The starting design was an antibody Fv of 228 residues, modelled against 2-amino-4-hydroxy-6-hydroxymethyldihydropteridine pyrophosphokinase from Bacteroidota, an enzyme of folate biosynthesis.

Target sequence: MDTHRCLLCMGSNSDGDLHLRHAREALTDAFPGIHFGMLMITDAVGSTYRSPFYNQLAVFSTDLPPEYIHRRCKKIEREEGRSREDKRTGIVKLDIDLLKYDRRILKKEDMKRDYILEGIKGM

Starting design: VH: EVQLVQSGAEVKKPGSSVKVSCKASGYTFTKYIMHWVRQAPGQGLEWIGEIDPKDGETKYNQKFKDRATLTVDKSTSTAYMELSSLRSEDTAVYYCARSWSWQSLKPQDVWGQGTLVTVSS VL: DIQMTQSPSSVSASVGDRVTITCKASQSVEILLAWYQQKPGKSPKLLIYKADTLESGVPSRFSDSGSGTDFTLTISSLQPEDFATYFCQQDNQYPLTFGGGTKVEIK

Co-folded model of the target and the binder:
């Protein structure tokens, strides 16, 4: 059974320390052997909600396809309390994106961001 | 200075095996992926596979999966490619090449000098 | 497997000419396309990666445009040291695959 190396990014602009800690716990349970990078803080730009984003990369291996990884990430986001009302106000309690599946780019715009590229060097 | 220095040319009979070495210097061996690529005379480039020296994880071109074995020796910063059950169509120049880790967008940026493997009866 | 198709297979050109080489992927490779230069008896040399980023030390006369499936390498004013074979490579999916090459020759 083939395994695939995966790159995730998780982010929060509301109680980021808390929500990212909960995300790390949930992701560790879902993907044994997951390894987290350093916490990164980026500015909120052009938003009515002005809290900075806390971001963190993670890498893991799995035999699951991208669709199942995406669904698991969506479940973790919902369990952390992500709501439609928060979206209207610009609040992101937790956002988890699969950026790469092996070498394949799944999130092209994110992979261009300087903080993502810098974070990869620290992994 | 980053360098990849490969073992010398080999002449092999059909059915035998060859093991090509690639010694890396000038960089942290375990932070970069090592690839193997071949080029038959007058033809293009064909990717054989890659190995991550950090953990030994490999990915192979399915065409070679049953015959190619990629390994590393971290203590000597040396990568190896072994190809078994050789045939005349395996006659090619074999290159090692490094890339940044699999998360990166930068492909093979440093190549070895190549090793000619000739398979003839 | 992603098929990489280069054209033309060869081009005859003079010093100072503008040379254009195309590379087409059988399915999207996003921006994960690289170009290599190979001179006779030498190993490939990385010129461009991420579809638009020049490797350090590569002259600005080399450029690339495109994304997804269609990519173009341009040499704006051919120099004597540019007579070589050029390959594209996708780095989006395993197995990594190369185009068939384009030989740039003296006219």
């Amino acid at each position: 059974m083939d395994t695939h190396r995966c790159l995730l990014c998780m982010g929060s602009n509301s109680d980021g320390d808390l929500h990212l800690r909960h995300a790390r716990e949930a992701l560790t349970d879902a993907f044994p052997g997951i390894h987290f990078g350093m916490l990164m803080i980026t500015d909120a730009v052009g938003s009515t909600y002005r809290s900075p984003f806390y971001n963190q990369l993670a890498v893991f291996s799995t035999d699951l396809p991208p669709e199942y990884i995406h669904r698991r990430c969506k479940k973790i986001e919902r369990e952390e309390g992500r709501s439609r009302e928060d979206k209207r106000t610009g609040i992101v309690k937790l956002d988890i994106d699969l950026l790469k599946y092996d070498r394949r780019i799944l999130k092209k715009e994110d992979m261009k961001r300087d903080y993502i590229l810098e974070g990869i060097k620290g992994m | 200075e980053v360098q990849l220095v490969q073992s010398g040319a080999e002449v092999k009979k059909p059915g035998s095996s060859v093991k090509v070495s690639c010694k890396a210097s000038g960089y942290t061996f375990t932070k970069y992926i090592m690839h193997w690529v071949r080029q038959a005379p007058g033809q293009g480039l064909e990717w054989i596979g890659e190995i991550d020296p950090k953990d030994g994880e490999t990915k192979y071109n399915q065409k070679f999966k049953d015959r190619a074995t990629l390994t590393v020796d971290k203590s000597t910063s040396t990568a190896y490619m072994e190809l078994s059950s050789l045939r005349s169509e395996d006659t090619a120049v074999y290159y090692c090449a490094r890339s940044w880790s699999w998360q990166s967008l930068k492909p093979q940026d440093v190549w070895g000098q190549g090793t000619l493997v000739t398979v003839s009866s | 497997d992603i098929q990489m198709t280069q054209s033309p297979s060869s081009v005859s050109a003079s010093v100072g000419d503008r040379v254009t080489i195309t590379c087409k992927a059988s399915q999207s490779v996003e921006i994960l396309l690289a170009w290599y230069q190979q001179k006779p008896g030498k190993s490939p040399k990385l010129l461009i990666y991420k579809a638009d980023t020049l490797e350090s030390g590569v002259p600005s006369r080399f450029s690339d445009s495109g994304s997804g499936t269609d990519f173009t390498l341009t040499i704006s004013s051919l120099q004597p040291e540019d007579f070589a074979t050029y390959f594209c490579q996708q780095d989006n999916q395993y197995p990594l695959t190369f185009g068939g090459g384009t030989k740039v020759e003296i006219k």

Residues are numbered sequentially along each chain, not by an antibody scheme, and binder positions are labelled VH or VL. The structures and all effects on binding described here were computed, so they are plausible estimates and were never measured.

The Fv sat with CDR-H3 against the target's strands. VH W102 and VH Q103 lay on target L7 and V59, while VH L105 reached target I105 and M111. A neighbouring target loop was held from several sides: its R103 formed salt bridges with VH E50 and VL D91, its D102 paired with VH K59, and VL L32, N92 and Y94 lay along it. In CDR-H2, VH E57 rested against target R5. Each round was compared with the baseline, meaning the best design up to that point.

## Round 1: VH W102D

Introducing VH W102D gave a large decline in predicted binding. The tryptophan had covered target R5, C6, L7, V59 and D102, with its backbone hydrogen-bonded to target K100. With aspartate, the Fv could not be placed reliably. A short, charged side chain probably made a poor partner for the nonpolar L7 and V59, where it would have to shed water for little return. The starting design remained the baseline.

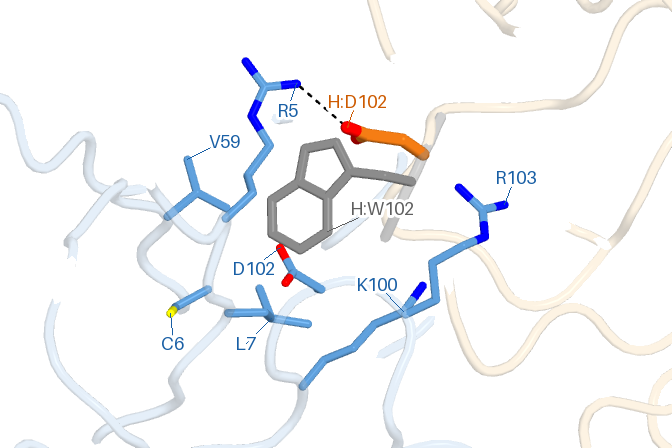
VH W102D, with the old side chain in gray, the new one in orange, and target R5, C6, L7, V59, K100, D102 and R103 in blue. These views use one predicted model apiece and draw its polar contacts as dashes; the text goes by what most predictions agree on, which may be fewer bonds.

## Round 2: VL D91Y

VL D91Y was evaluated for its effect on binding, and the prediction was strongly unfavorable. The aspartate in CDR-L3 had formed a salt bridge with target R103, and the tyrosine variant yielded no trustworthy pose. The substitution both removed a charge and added a bulky ring beside the arginine, and this round alone could not say which mattered more. It was dropped.

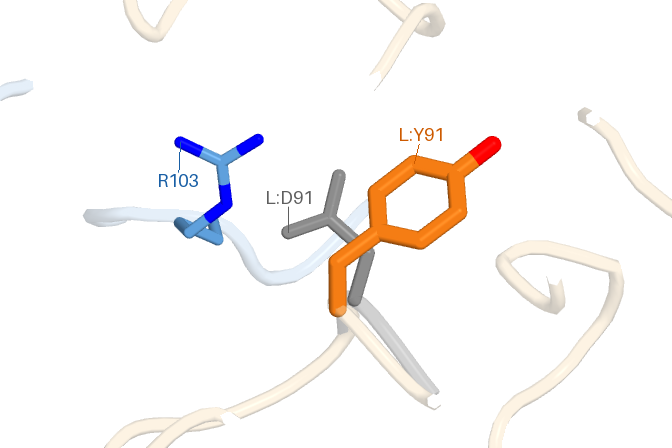
VL D91Y beside target R103.

## Round 3: VH Q108F

The binder bearing VH Q108F underperformed the baseline in the prediction. This CDR-H3 glutamine had made no consistent contact with the target, and the variant's placement was uncertain, so the contacts did not explain the loss. An indirect effect on the shape of the loop was one possibility. Glutamine stayed.

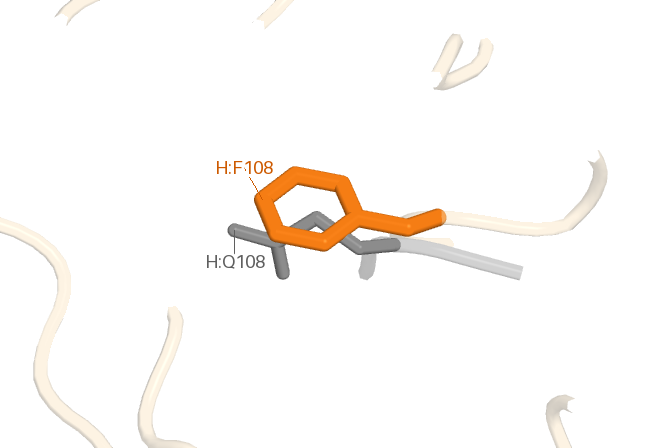
VH Q108F, with no target residue near enough to be drawn.

## Round 4: VH E57F and VL D91S

By the model's reckoning, the variant with VH E57F and VL D91S was a much stronger binder than the baseline. Where glutamate had touched only target R5, phenylalanine lay against both T3 and R5, as suits a flat ring beside a long arginine side chain. Nearby, VH D52 gained packing and a salt bridge with target R5. The serine in VL gave up the salt bridge to target R103 and only grazed that residue.

Because the substitutions came together, neither could take the credit alone. The charge at VL 91 was evidently dispensable in this combination, which suggested that bulk had been part of the trouble with tyrosine. Both substitutions entered the baseline.

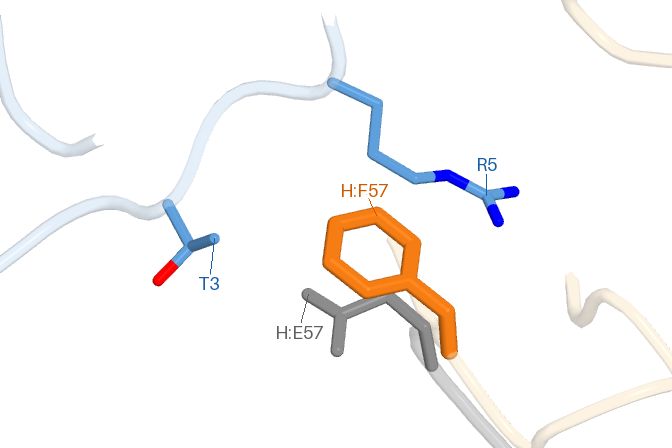
VH E57F with target T3 and R5.

## Round 5: VH W102M

VH W102M improved predicted affinity for the target. Methionine kept the backbone hydrogen bond to target K100 but exchanged the tryptophan's broad footprint for packing against target R103. Elsewhere, VL E30 gained a salt bridge with target K108, while VH D52 lost its packing on target R5 and VH Q103 lost touch with target I120.

A slimmer, flexible side chain may have let the Fv settle differently while keeping the nonpolar character that aspartate had lacked. The side chain that covers the most surface need not be the one that best suits the whole interface. Methionine was carried forward.

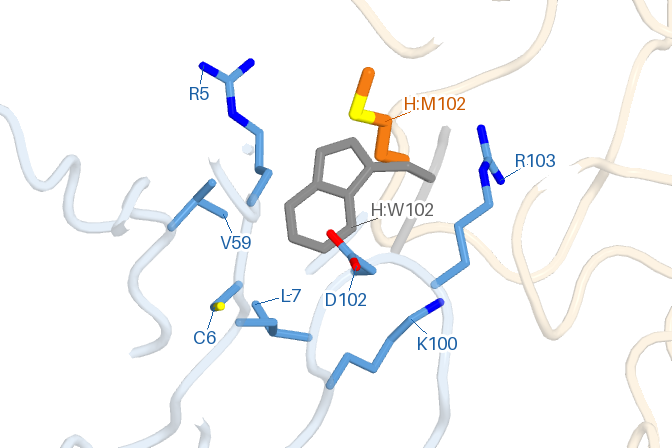
VH W102M among target R5, C6, L7, V59, K100, D102 and R103.

## Round 6: VH S104L

Putting in VH S104L brought a steep decline in modelled binding. Serine had only brushed target K100, R103 and I120. Leucine packed against I120, and new contacts appeared from VH F57 to target H4 and S61, and from VH M102 to target L7. However, VH M102 lost target R103, VH Q103 lost target L7, and VH L105 lost target M111. The larger side chain seemed to win its own contact by displacing its CDR-H3 neighbours, and the baseline kept serine.

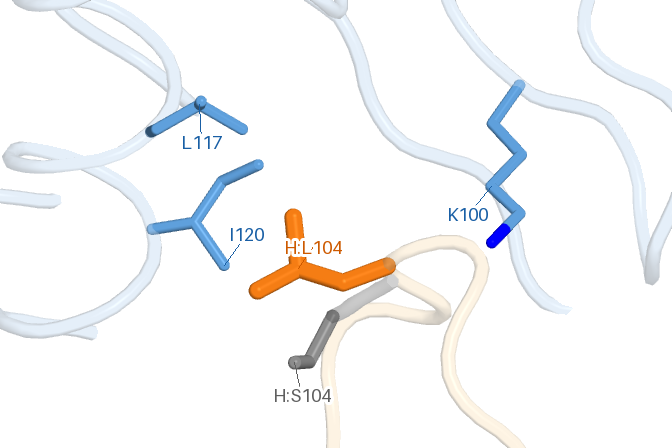
VH S104L near target K100, L117 and I120.

## Round 7: VH D55T

When VH D55T was assessed for its effect on binding, the computed verdict was strongly unfavorable. In the baseline, this CDR-H2 aspartate formed a salt bridge with target R5. Threonine can make hydrogen bonds but carries no charge, and the variant had no dependable pose. Either the missing charge or the branched side chain could have been responsible. The substitution was not kept.

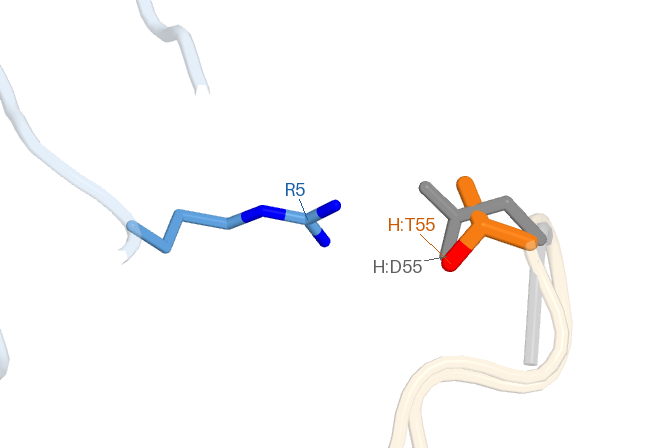
VH D55T and target R5, with the variant laid onto the earlier design's pose.

## Round 8: VH D55S

The binder carrying VH D55S was predicted to fall far short of the baseline. Serine likewise removed the charge that paired with target R5, and again the complex could not be modelled with confidence. Since serine is small and unbranched, branching could not account for both results. The simpler inference was that this position needed its carboxylate, and aspartate stayed.

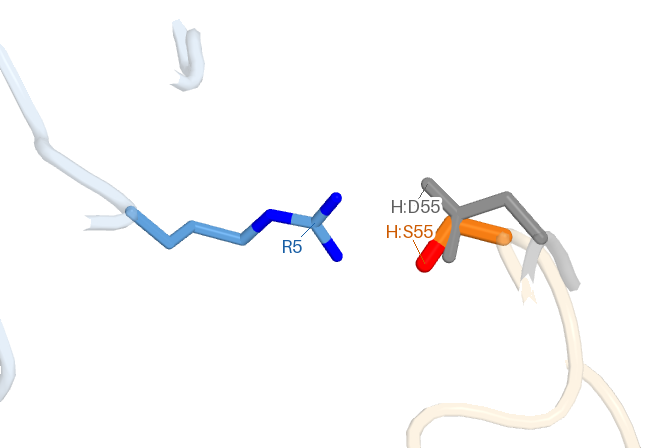
VH D55S superimposed on the earlier design's pose, next to target R5.

## Round 9: VL Y94K

VL Y94K greatly weakened predicted affinity. The tyrosine had lain against target D102 and R103 and hydrogen-bonded to R103. No reliable arrangement emerged for lysine. Although it might in principle pair with target D102, it lacked the ring and brought a positive charge close to the arginine, and both changes probably counted against it. The baseline was unchanged.

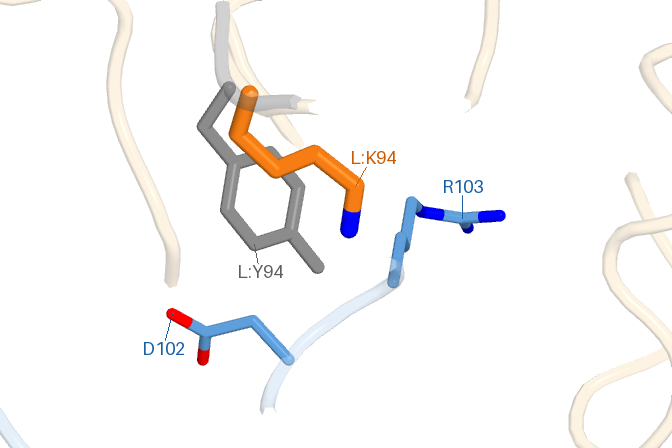
VL Y94K overlaid on the earlier design's pose, with target D102 and R103.

## Round 10: VL N92Y

As the model judged it, the VL N92Y variant was a far weaker binder than the baseline. Locally, little seemed amiss: tyrosine preserved the asparagine's main-chain hydrogen bond with the backbone of target R104 and added packing against that residue. The losses were in CDR-H3, where VH M102 left target R103 and VH L105 left target L117. Making room for the ring may have shifted the Fv enough to loosen the other chain. Asparagine was retained.

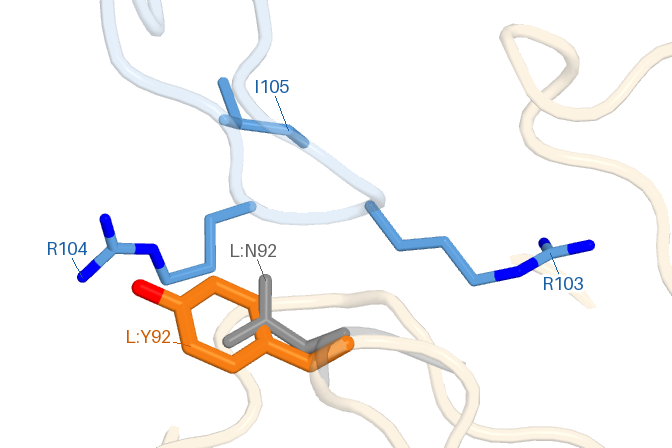
VL N92Y alongside target R103, R104 and I105.

## Round 11: VH F57E

Introducing VH F57E, which restored the starting residue, produced a large drop in predicted binding. The ring that had rested on target T3 and R5 was gone, and the variant found no convincing pose. This round isolated one of the positions changed in round 4 and showed that phenylalanine mattered, at least in this background. With VH D52 and D55 already near target R5, a packing surface was probably more useful than another acid. Phenylalanine stayed.

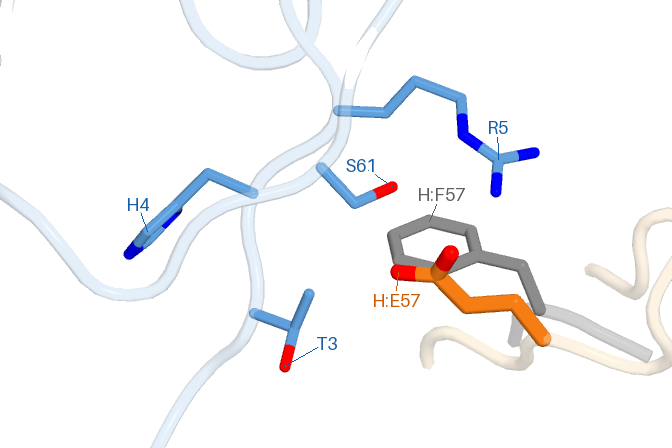
VH F57E laid onto the earlier design's pose, with target T3, H4, R5 and S61.

## Round 12: VH W100E

VH W100E was evaluated, and its predicted effect on binding was favorable. The tryptophan in CDR-H3 had leaned on target K121, whereas glutamate made no lasting contact with the target, so direct contacts did not explain the gain. An acid may have been better suited to the neighbourhood of a surface rich in lysine and arginine, even without a fixed salt bridge. The substitution joined the baseline.

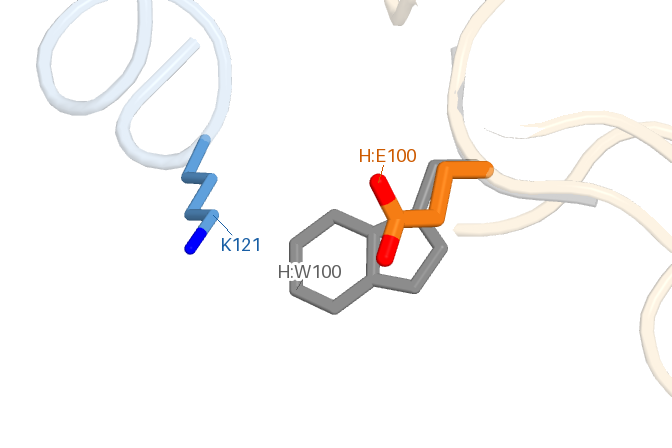
VH W100E and target K121.

## Round 13: VH D52Q and VH F57D

The binder bearing VH D52Q and VH F57D underperformed the baseline by a wide margin in the prediction. VH D52 had formed a salt bridge with target R5, and VH F57 had covered target T3 and R5. Without them, the binding mode was uncertain. The damage could not be divided between the substitutions, although it agreed with the earlier result for an acid at VH 57. Keeping the same net charge in CDR-H2 was apparently not enough, and neither substitution was kept.

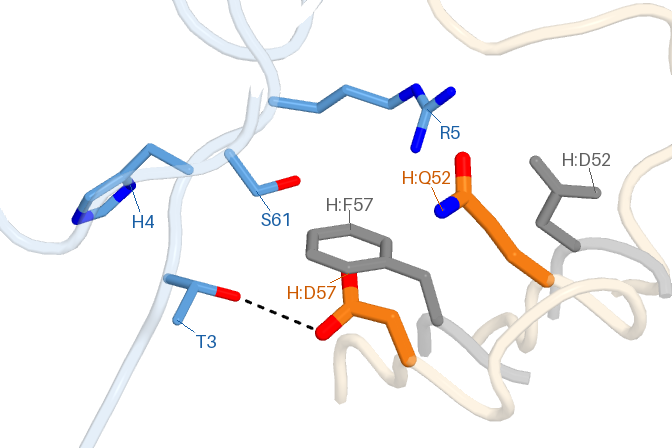
VH F57D and VH D52Q with target T3, H4, R5 and S61.

## Round 14: VL N92Y with VH E100 present

By the model's estimate, VL N92Y made a weaker binder than the baseline, which now carried VH E100. Here the asparagine already packed against target R104 and hydrogen-bonded to the backbone of target I105, besides its main-chain bond with R104. Tyrosine kept the R104 contacts but lost the bond to I105, and VH M102 again parted from target R103. That recurrence supported the idea that a ring here disturbed packing elsewhere. Asparagine stayed.

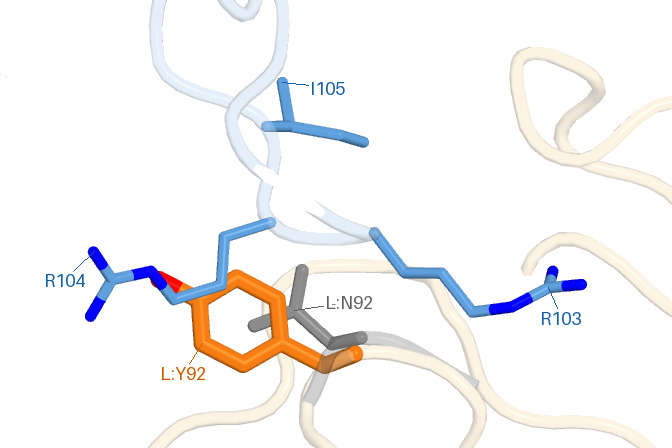
VL N92Y with target R103, R104 and I105.

## Round 15: VH H35E

VH H35E left predicted affinity about as it was. The CDR-H1 histidine had scarcely reached target R103, while glutamate formed a salt bridge with it. VL L96 also gained packing on that arginine and VH K54 hydrogen-bonded to the backbone of target M123, but VH M102 lost its contact with target R103. Since the arginine already had a partner in VH E50, another acid may have earned no more than it cost to bury. The baseline was retained.

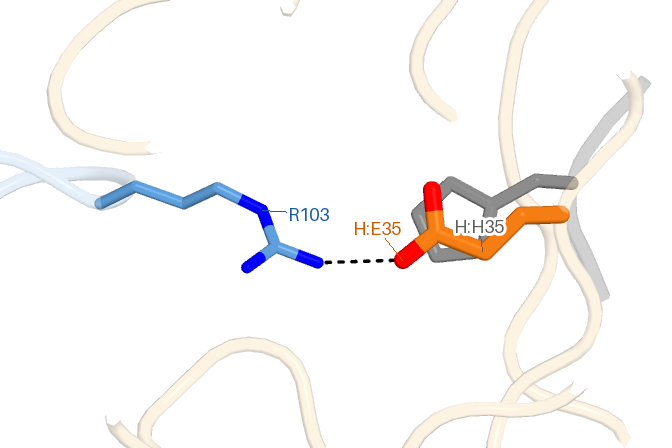
VH H35E beside target R103.

## The resulting design

The best design was the one from round 12, carrying VH E57F, VH W100E, VH W102M and VL D91S. It was predicted to bind far better than the start, and its interface was modelled with confidence.

Final design: VH: EVQLVQSGAEVKKPGSSVKVSCKASGYTFTKYIMHWVRQAPGQGLEWIGEIDPKDGFTKYNQKFKDRATLTVDKSTSTAYMELSSLRSEDTAVYYCARSESMQSLKPQDVWGQGTLVTVSS VL: DIQMTQSPSSVSASVGDRVTITCKASQSVEILLAWYQQKPGKSPKLLIYKADTLESGVPSRFSDSGSGTDFTLTISSLQPEDFATYFCQQSNQYPLTFGGGTKVEIK

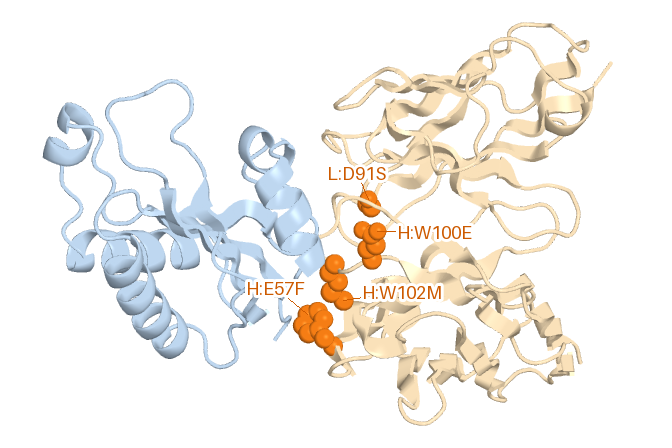
The whole final complex, with the target in pale blue, the binder in pale orange and the side chains that differ from the start as orange spheres.

## What the predictions favor

The predictions favored a binder organized around target R5 and R103. At R5, they preferred aspartates at VH 52 and 55 for salt bridges, with phenylalanine at VH 57 covering both R5 and target T3. At R103, the preferred design combined the acid of VH E50, the aromatic, hydrogen-bonding side chain of VL Y94 and the flexible, nonpolar VH M102. Next along the target loop, the compact amide of VL N92 suited R104 and the backbone of I105.

Other contacts completed the modelled interface, though they were never varied. VH Q103 lay on target L7, V59 and I120, VH L105 on target I105, M111 and L117, and VL L32 on target I105. VH K59 and VL E30 paired with target D102 and K108, respectively. Glutamate was preferred to tryptophan at VH 100 despite having no fixed partner.

The predictions argued against acids at VH 57 or 102, small neutral replacements at VH 55, lysine at VL 94, and bulkier residues at VH 104, VH 108, VL 91 or VL 92. An extra acid beside target R103 brought no clear benefit. Overall, they favored side chains that matched the target's arginines with both charge and packing while leaving CDR-H3 room to lie against its nonpolar surface.